The target is a penicillin-binding protein from Bacillota: MDYKISDSEWKVMEILWEKGTATQSEVMDALTEGWNKNTVYTFLSRLEHKGLVAAEGSPKRYAAVIGREECVRQEEESFLNKVYHGSAGKLVAAFVEEGRLTEKEKAMLKQLLEGMDV

The starting binder is a nanobody, numbered sequentially along its chain: QLQLQESGPGLVKPSETLSLTCTVSGGSVSDIDYLWGWIRQPPGKGLEWIGDIYDIGITDYNPSLENRVTISVDTSKNQFSLKLSSVTAADTAVYYCARIEVDDDGRQYIDVRGQGTLVTVSS

Predicted starting complex, target first:
Amino acid sequence: MDYKISDSEWKVMEILWEKGTATQSEVMDALTEGWNKNTVYTFLSRLEHKGLVAAEGSPKRYAAVIGREECVRQEEESFLNKVYHGSAGKLVAAFVEEGRLTEKEKAMLKQLLEGMDV
Amino acid sequence: QLQLQESGPGLVKPSETLSLTCTVSGGSVSDIDYLWGWIRQPPGKGLEWIGDIYDIGITDYNPSLENRVTISVDTSKNQFSLKLSSVTAADTAVYYCARIEVDDDGRQYIDVRGQGTLVTVSS
Repeated sequence: MDYKISDSEWKVMEILWEKGTATQSEVMDALTEGWNKNTVYTFLSRLEHKGLVAAEGSPKRYAAVIGREECVRQEEESFLNKVYHGSAGKLVAAFVEEGRLTEKEKAMLKQLLEGMDV
Repeated sequence: QLQLQESGPGLVKPSETLSLTCTVSGGSVSDIDYLWGWIRQPPGKGLEWIGDIYDIGITDYNPSLENRVTISVDTSKNQFSLKLSSVTAADTAVYYCARIEVDDDGRQYIDVRGQGTLVTVSS
């Protein structure tokens, strides 16, 4: 996937993922940013042009074409490549070395690692 | 380079309709990245946003003017137009057409503006 979602476009995607489908007016009403309708149409059109959103009907109802989990994975991969040069081990090591994992998170990580086949 | 040029009558009688056209060269009125707008500056006053149009004719108008304003696009001529009905002397102003960009924070700003055309409302 070779797409980039801006912070503002991500806010629109979050609304579409939560609602399933929405008209422009429904998206606008869910946003707290106070954008006018042409600003919201601009973001919907950019997302549609990127192939991330599809629209049908009259009035148009917009829906995300890509799932939230896949978009999150793309953001994680981009961050990992930019900051840790693609090394998941370095990312995990940094979190461990920071000492900021909660006890619940440590337990979950231990369980996940014990389940791995080495 | 993108250029915008206003055209239309410089003198309009009270109660008639002010009609202006903006010719776009070096770009397309159908470009989904941009809004196409009209602003005006009455003598001795600041700029006032009149309205804008997006893509296939989605309009947004200044509430103080919305009952008298129509903005439209002619894609075959690469133009967009302003009609302001029932004009009075208060509508005397320099009128500008503009291309408006929406940034990643959702802010609108004028990217390119025409040179402006004075429209006088007088008997």

Every structure and binding effect described here is computed, not measured.

Could mutating the binder's aspartate 55 to tyrosine boost its affinity for the target? Yes, predicted binding improves. Neither residue makes a lasting target contact from this CDR2 position, so the benefit may be indirect. Nearby, the binder gains contacts from Ile56, Ile58 and Asp60 to target Tyr41, Lys37 and Asn36, respectively, while its Tyr54 leaves target Asn38. This variant becomes the baseline.

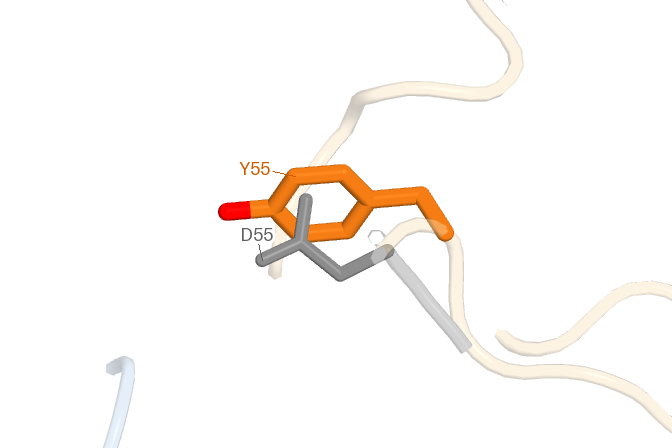
Aspartate 55 to tyrosine, old side chain gray and new orange, with no target residue (otherwise blue) close enough to draw. These views use one predicted model apiece and draw its polar contacts as dashes; only those that persist from model to model count as bonds in the text.

Would changing isoleucine 32 to valine make the binder bind any differently from the baseline? Yes, it is expected to bind more weakly. In CDR1, Ile32 rests against Ser45 and His49 on a target helix. Valine, one carbon smaller, reaches only Ser45, suggesting that length matters here. Binder Val102 also loses contact with target Phe43.

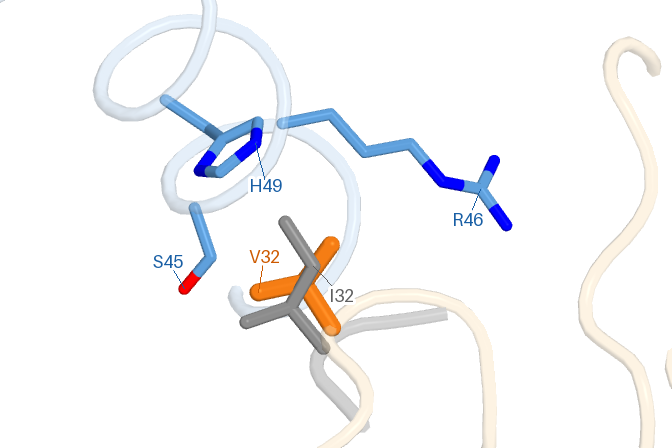
Isoleucine 32 to valine, with target Ser45, Arg46 and His49.

Would ordering the tyrosine 54 to histidine variant give me a better binder? No, a worse one is predicted. Tyr54 in CDR2 lies against target Tyr41, Thr42 and Ser45 and hydrogen-bonds to that serine. A smaller, more polar ring may cover this patch poorly, but the variant cannot be placed reliably, so its contacts are unknown.

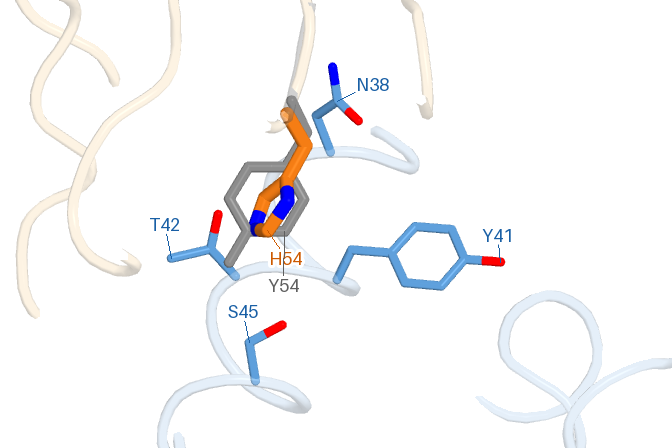
Tyrosine 54 to histidine, with target Asn38, Tyr41, Thr42 and Ser45.

Could tyrosine 54 to phenylalanine, together with threonine 59 to serine, give the binder a tighter hold? No, the modelled hold is looser. Phenylalanine keeps the ring's packing but lacks the hydroxyl that bonds to target Ser45. Binder Ser59 retains the backbone hydrogen bond to target Lys37. The missing hydroxyl is the likelier cause, though the pair does not isolate it.

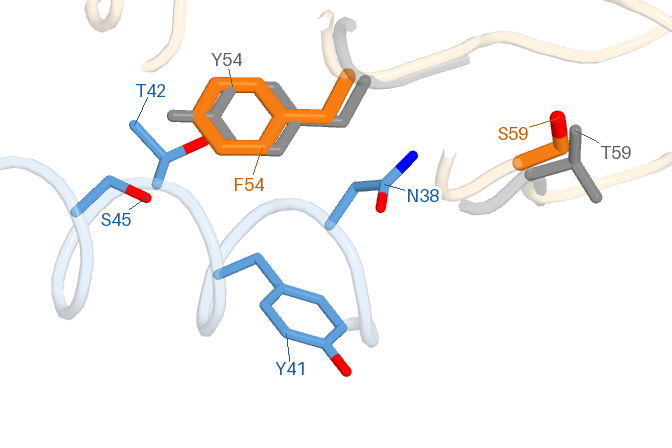
Tyrosine 54 to phenylalanine and threonine 59 to serine, with target Asn38, Tyr41, Thr42 and Ser45.

Suppose the binder carried tyrosine 54 to leucine. Would it bind more poorly? Yes, according to the prediction. Leucine still touches target Tyr41 but gives up Thr42 and Ser45, including the hydrogen bond, and binder Val102 loses target Phe43. Hydrophobicity alone apparently cannot replace tyrosine's reach and polar tip.

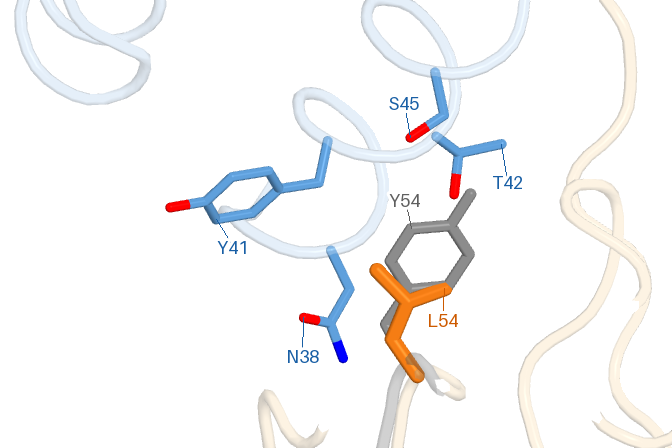
Tyrosine 54 to leucine, with target Asn38, Tyr41, Thr42 and Ser45.

Could glycine 106 to asparagine and glutamine 108 to arginine, both in CDR3, raise the binder's affinity? No, computed binding falls. Asn106 settles against target Trp35, which glycine only grazed, but Arg108 keeps just the first of glutamine's hydrogen bonds to target Asn36 and Thr39. Binder Ile58 also loses its backbone bond to target Asn38, and binder Val102 its contact with target Thr42. Either mutation could be responsible.

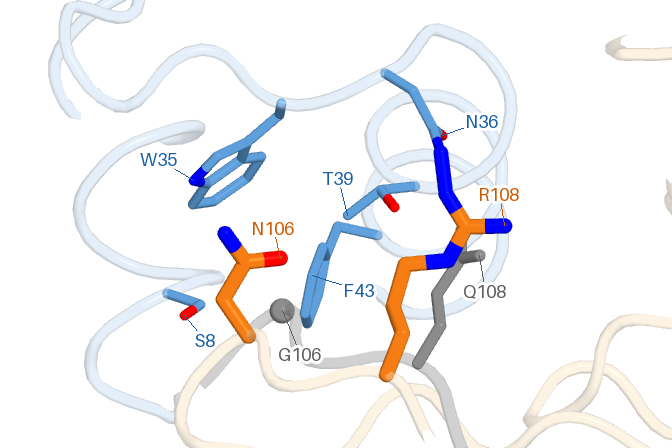
Glycine 106 to asparagine and glutamine 108 to arginine, with target Ser8, Trp35, Asn36, Thr39 and Phe43.

Would glycine 106 to phenylalanine with glutamine 108 to histidine change how well the nanobody binds? Yes, it is predicted to bind far more weakly. No dependable structure emerges. Phenylalanine may crowd the space beside target Trp35 and Phe43, or histidine may fail to reproduce glutamine's hydrogen bonds, but their effects cannot be separated.

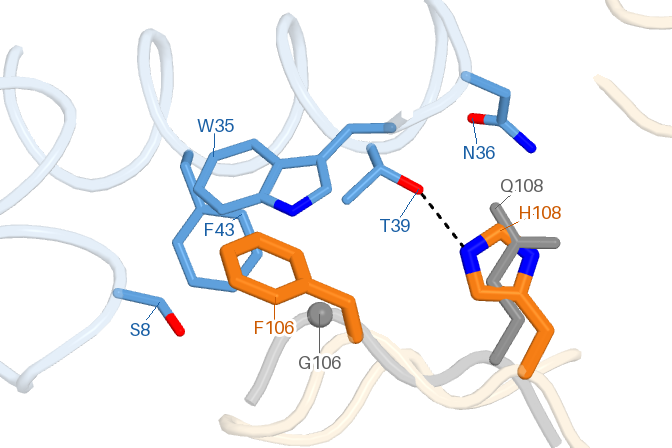
Glycine 106 to phenylalanine and glutamine 108 to histidine, with target Ser8, Trp35, Asn36, Thr39 and Phe43.

Would I get a better binder by ordering leucine 35 to asparagine? No, the prediction is a worse one. This CDR1 position trades packing against target Asn38 for hydrogen bonds to Asn38 and Thr42. Binder Ile32 gains target Arg46, while binder Val102 loses target Phe43. The new bonds may not repay the cost of stripping water from an amide.

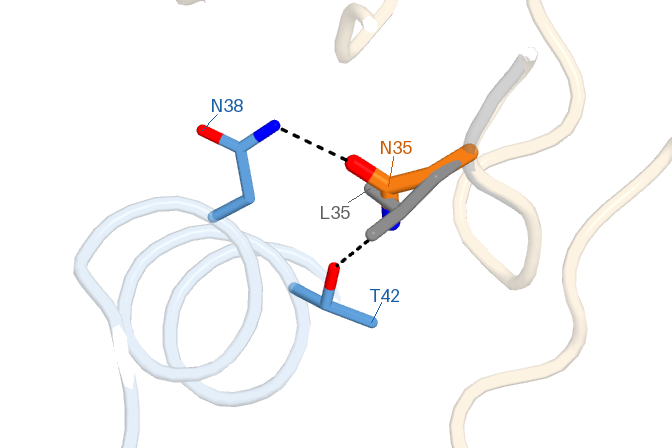
Leucine 35 to asparagine, with target Asn38 and Thr42.

Could tyrosine 54 to asparagine plus valine 102 to threonine tighten the binder's grip? No, the grip is expected to loosen. Binder Asn54 touches and hydrogen-bonds to target Asn38, abandoning the patch that tyrosine covered. In CDR3, Thr102 keeps target Thr42 and the backbone bond to Arg46 but loses Phe43. CDR1 also sheds contacts with target Ser45 and Arg46. Both mutations remove nonpolar surface, and either could hurt.

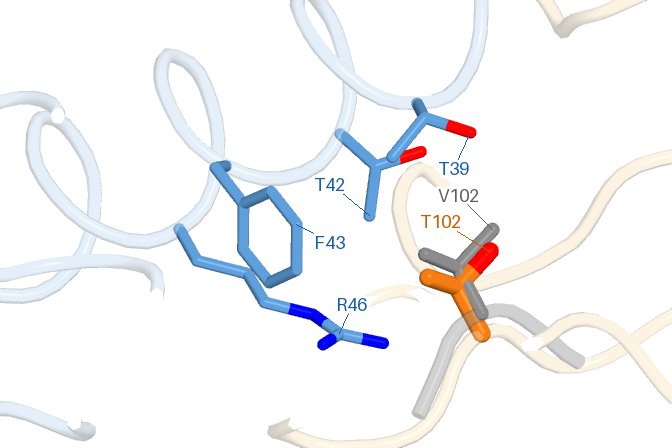
Valine 102 to threonine, with target Thr39, Thr42, Phe43 and Arg46.

Suppose isoleucine 32 to threonine were present. Would this be a poorer binder? Yes, a far poorer one is predicted. Its placement is too uncertain to assign contacts. Threonine is short like valine and also polar, so both results suggest that target Ser45 and His49 favor a longer, nonpolar partner.

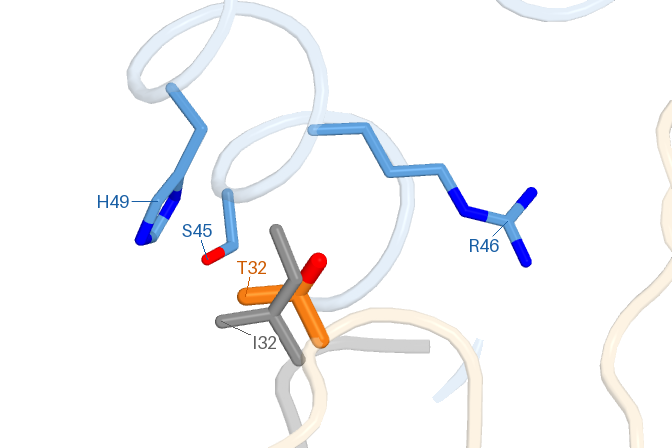
Isoleucine 32 to threonine, with target Ser45, Arg46 and His49.

Could glutamate 101 to tyrosine increase the binder's affinity? Yes, modelled binding strengthens. Glutamate in CDR3 has no stable target contact, and tyrosine only brushes target Arg46. Binder Ile32 and Ile58 gain packing against target Arg46 and Asn38, respectively, while binder Asp33 loses its backbone bond to that arginine. These small shifts do not clearly explain the gain. Tyr101 joins Tyr55 in the baseline.

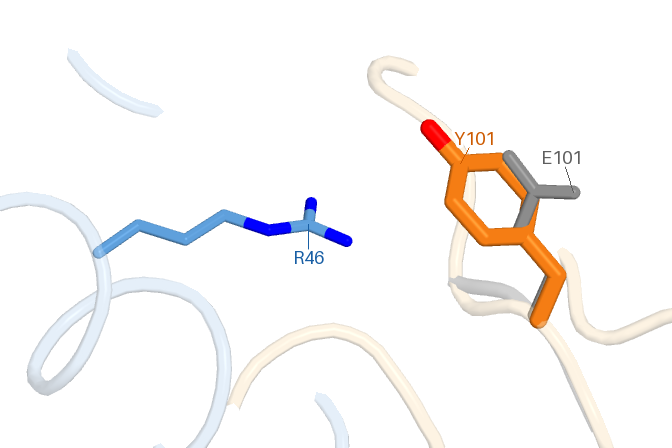
Glutamate 101 to tyrosine, with target Arg46.

Would valine 102 to isoleucine leave the nanobody binding any differently? Yes, more weakly in the prediction. Both residues touch target Thr39 and Thr42 and make a backbone bond to Arg46. Binder Asp33 regains its own backbone bond to that arginine, while binder Ile58 loses packing against target Asn38. The contacts offer no clear explanation.

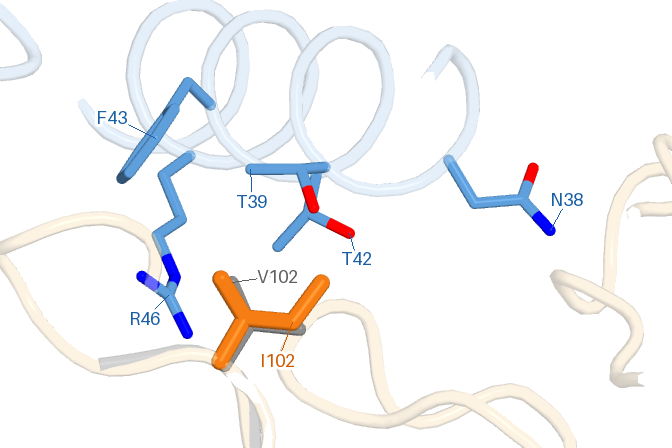
Valine 102 to isoleucine, with target Asn38, Thr39, Thr42, Phe43 and Arg46.

Would ordering aspartate 33 to tryptophan improve on the binder I have now? No, it is expected to be worse. Asp33 in CDR1 forms a salt bridge with target Arg46. Tryptophan lies against the arginine and makes a backbone bond to it, but these apparently do not compensate for the lost charge pairing.

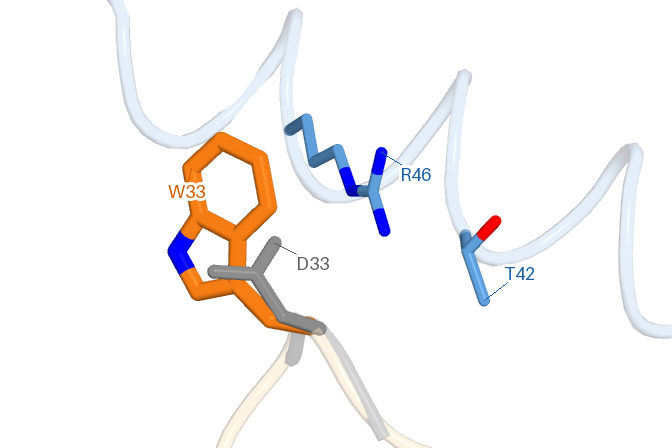
Aspartate 33 to tryptophan, with target Thr42 and Arg46.

Could isoleucine 58 to serine with aspartate 105 to asparagine give the binder a firmer hold? Yes, the computed hold is tighter. Ser58 in CDR2 gives up packing against target Lys37 and Asn38, keeps Tyr41, and adds a hydrogen bond to Asn38 alongside its backbone bond. Binder Asp60 trades its bond to target Asn36 for one to the Asn38 backbone and nestles against Asn36 and Lys37. In CDR3, Asn105 loses aspartate's backbone bond to target Trp35. The CDR2 network may explain the gain, though neither mutation is tested alone here. Both enter the baseline.

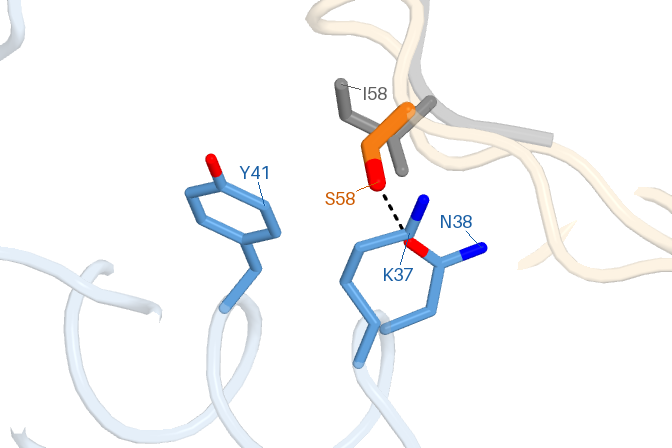
Isoleucine 58 to serine, with target Lys37, Asn38 and Tyr41.

Suppose the binder had leucine 35 to aspartate. Would binding suffer? Yes, it is predicted to weaken. Leucine sits against target Asn38, whereas aspartate only skims Asn38 and Thr42. Binder Asp60 loses its newly gained contacts, although binder Tyr54 and Asn105 pick up target Asn38 and Trp35, respectively. As with asparagine, a polar group seems a poor substitute for leucine.

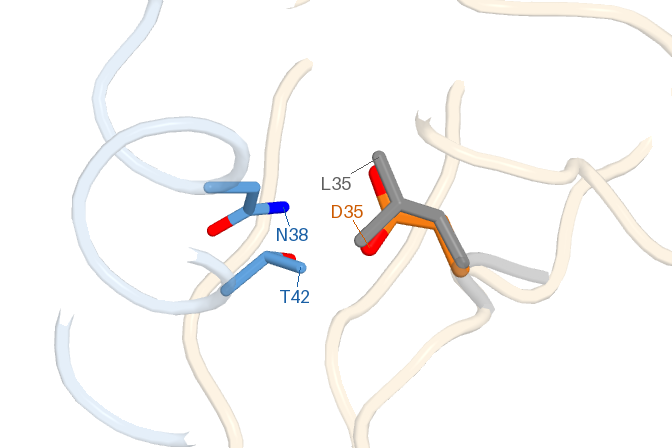
Leucine 35 to aspartate, with target Asn38 and Thr42.

Could combining leucine 35 to aspartate with serine 58 to isoleucine boost the binder's affinity? No, predicted binding drops sharply. Asp35 does rest against target Asn38 here, but Ile58, touching target Lys37 and Tyr41, makes neither of serine's bonds to Asn38. Binder Asp60 also loses its bond to that residue's backbone. The drop exceeds that for Asp35 alone, suggesting that Ser58 matters, at least in this setting.

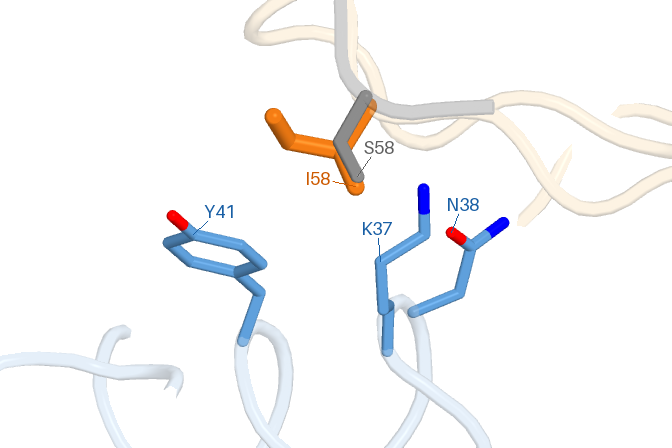
Serine 58 to isoleucine, with target Lys37, Asn38 and Tyr41.

Would threonine 59 to alanine make the nanobody bind any differently from the baseline? No, computed binding is essentially unchanged. This CDR2 residue bonds to target Lys37 through its backbone, which alanine preserves, probably explaining the tolerance. Binder Asp60 loses its contacts with target Asn38 at no evident cost. The baseline keeps Thr59.

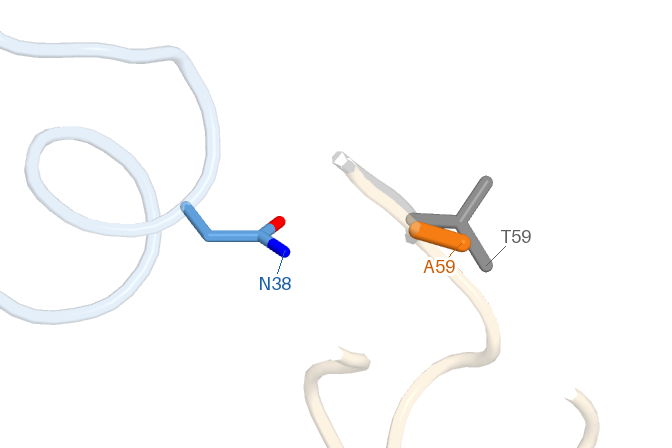
Threonine 59 to alanine, with target Asn38.

The best design, predicted to bind far better than the start and with a confidently modelled interface, combines aspartate 55 to tyrosine, isoleucine 58 to serine, glutamate 101 to tyrosine and aspartate 105 to asparagine.

Its sequence is: QLQLQESGPGLVKPSETLSLTCTVSGGSVSDIDYLWGWIRQPPGKGLEWIGDIYYIGSTDYNPSLENRVTISVDTSKNQFSLKLSSVTAADTAVYYCARIYVDDNGRQYIDVRGQGTLVTVSS

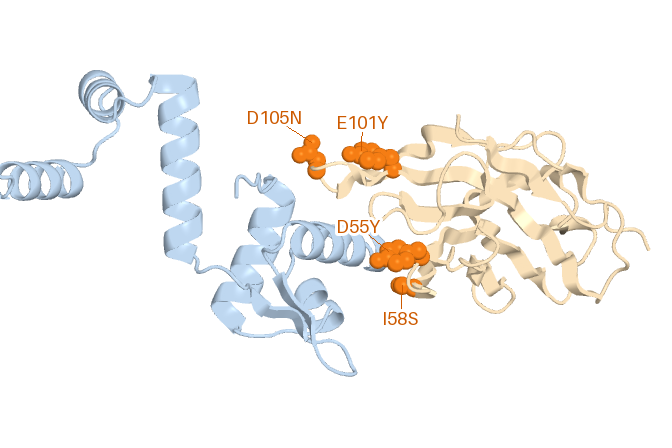
The final complex, with the target pale blue, the binder pale orange and side chains that differ from the start as orange spheres.

The predictions favor a binder that covers the target's helical stretch from Lys37 to His49 with fitted packing and well-placed polar groups. In CDR1, that means nonpolar Ile32 and Leu35, with negatively charged Asp33 facing target Arg46. In CDR2, it means Tyr54, with its ring on the helix and its hydroxyl at target Ser45, and small, polar Ser58 joining Asp52 in bonding to target Asn38. In CDR3, the preference is for compact Val102 and, on evidence from paired mutations only, Gly106 and hydrogen-bonding Gln108. Tyrosines at binder positions 55 and 101 help despite little direct contact, and position 59 tolerates alanine. The predictions disfavor shortening binder residue 32, losing the salt bridge at 33, making 35 polar, replacing tyrosine at 54, or enlarging 102 or the pair at 106 and 108.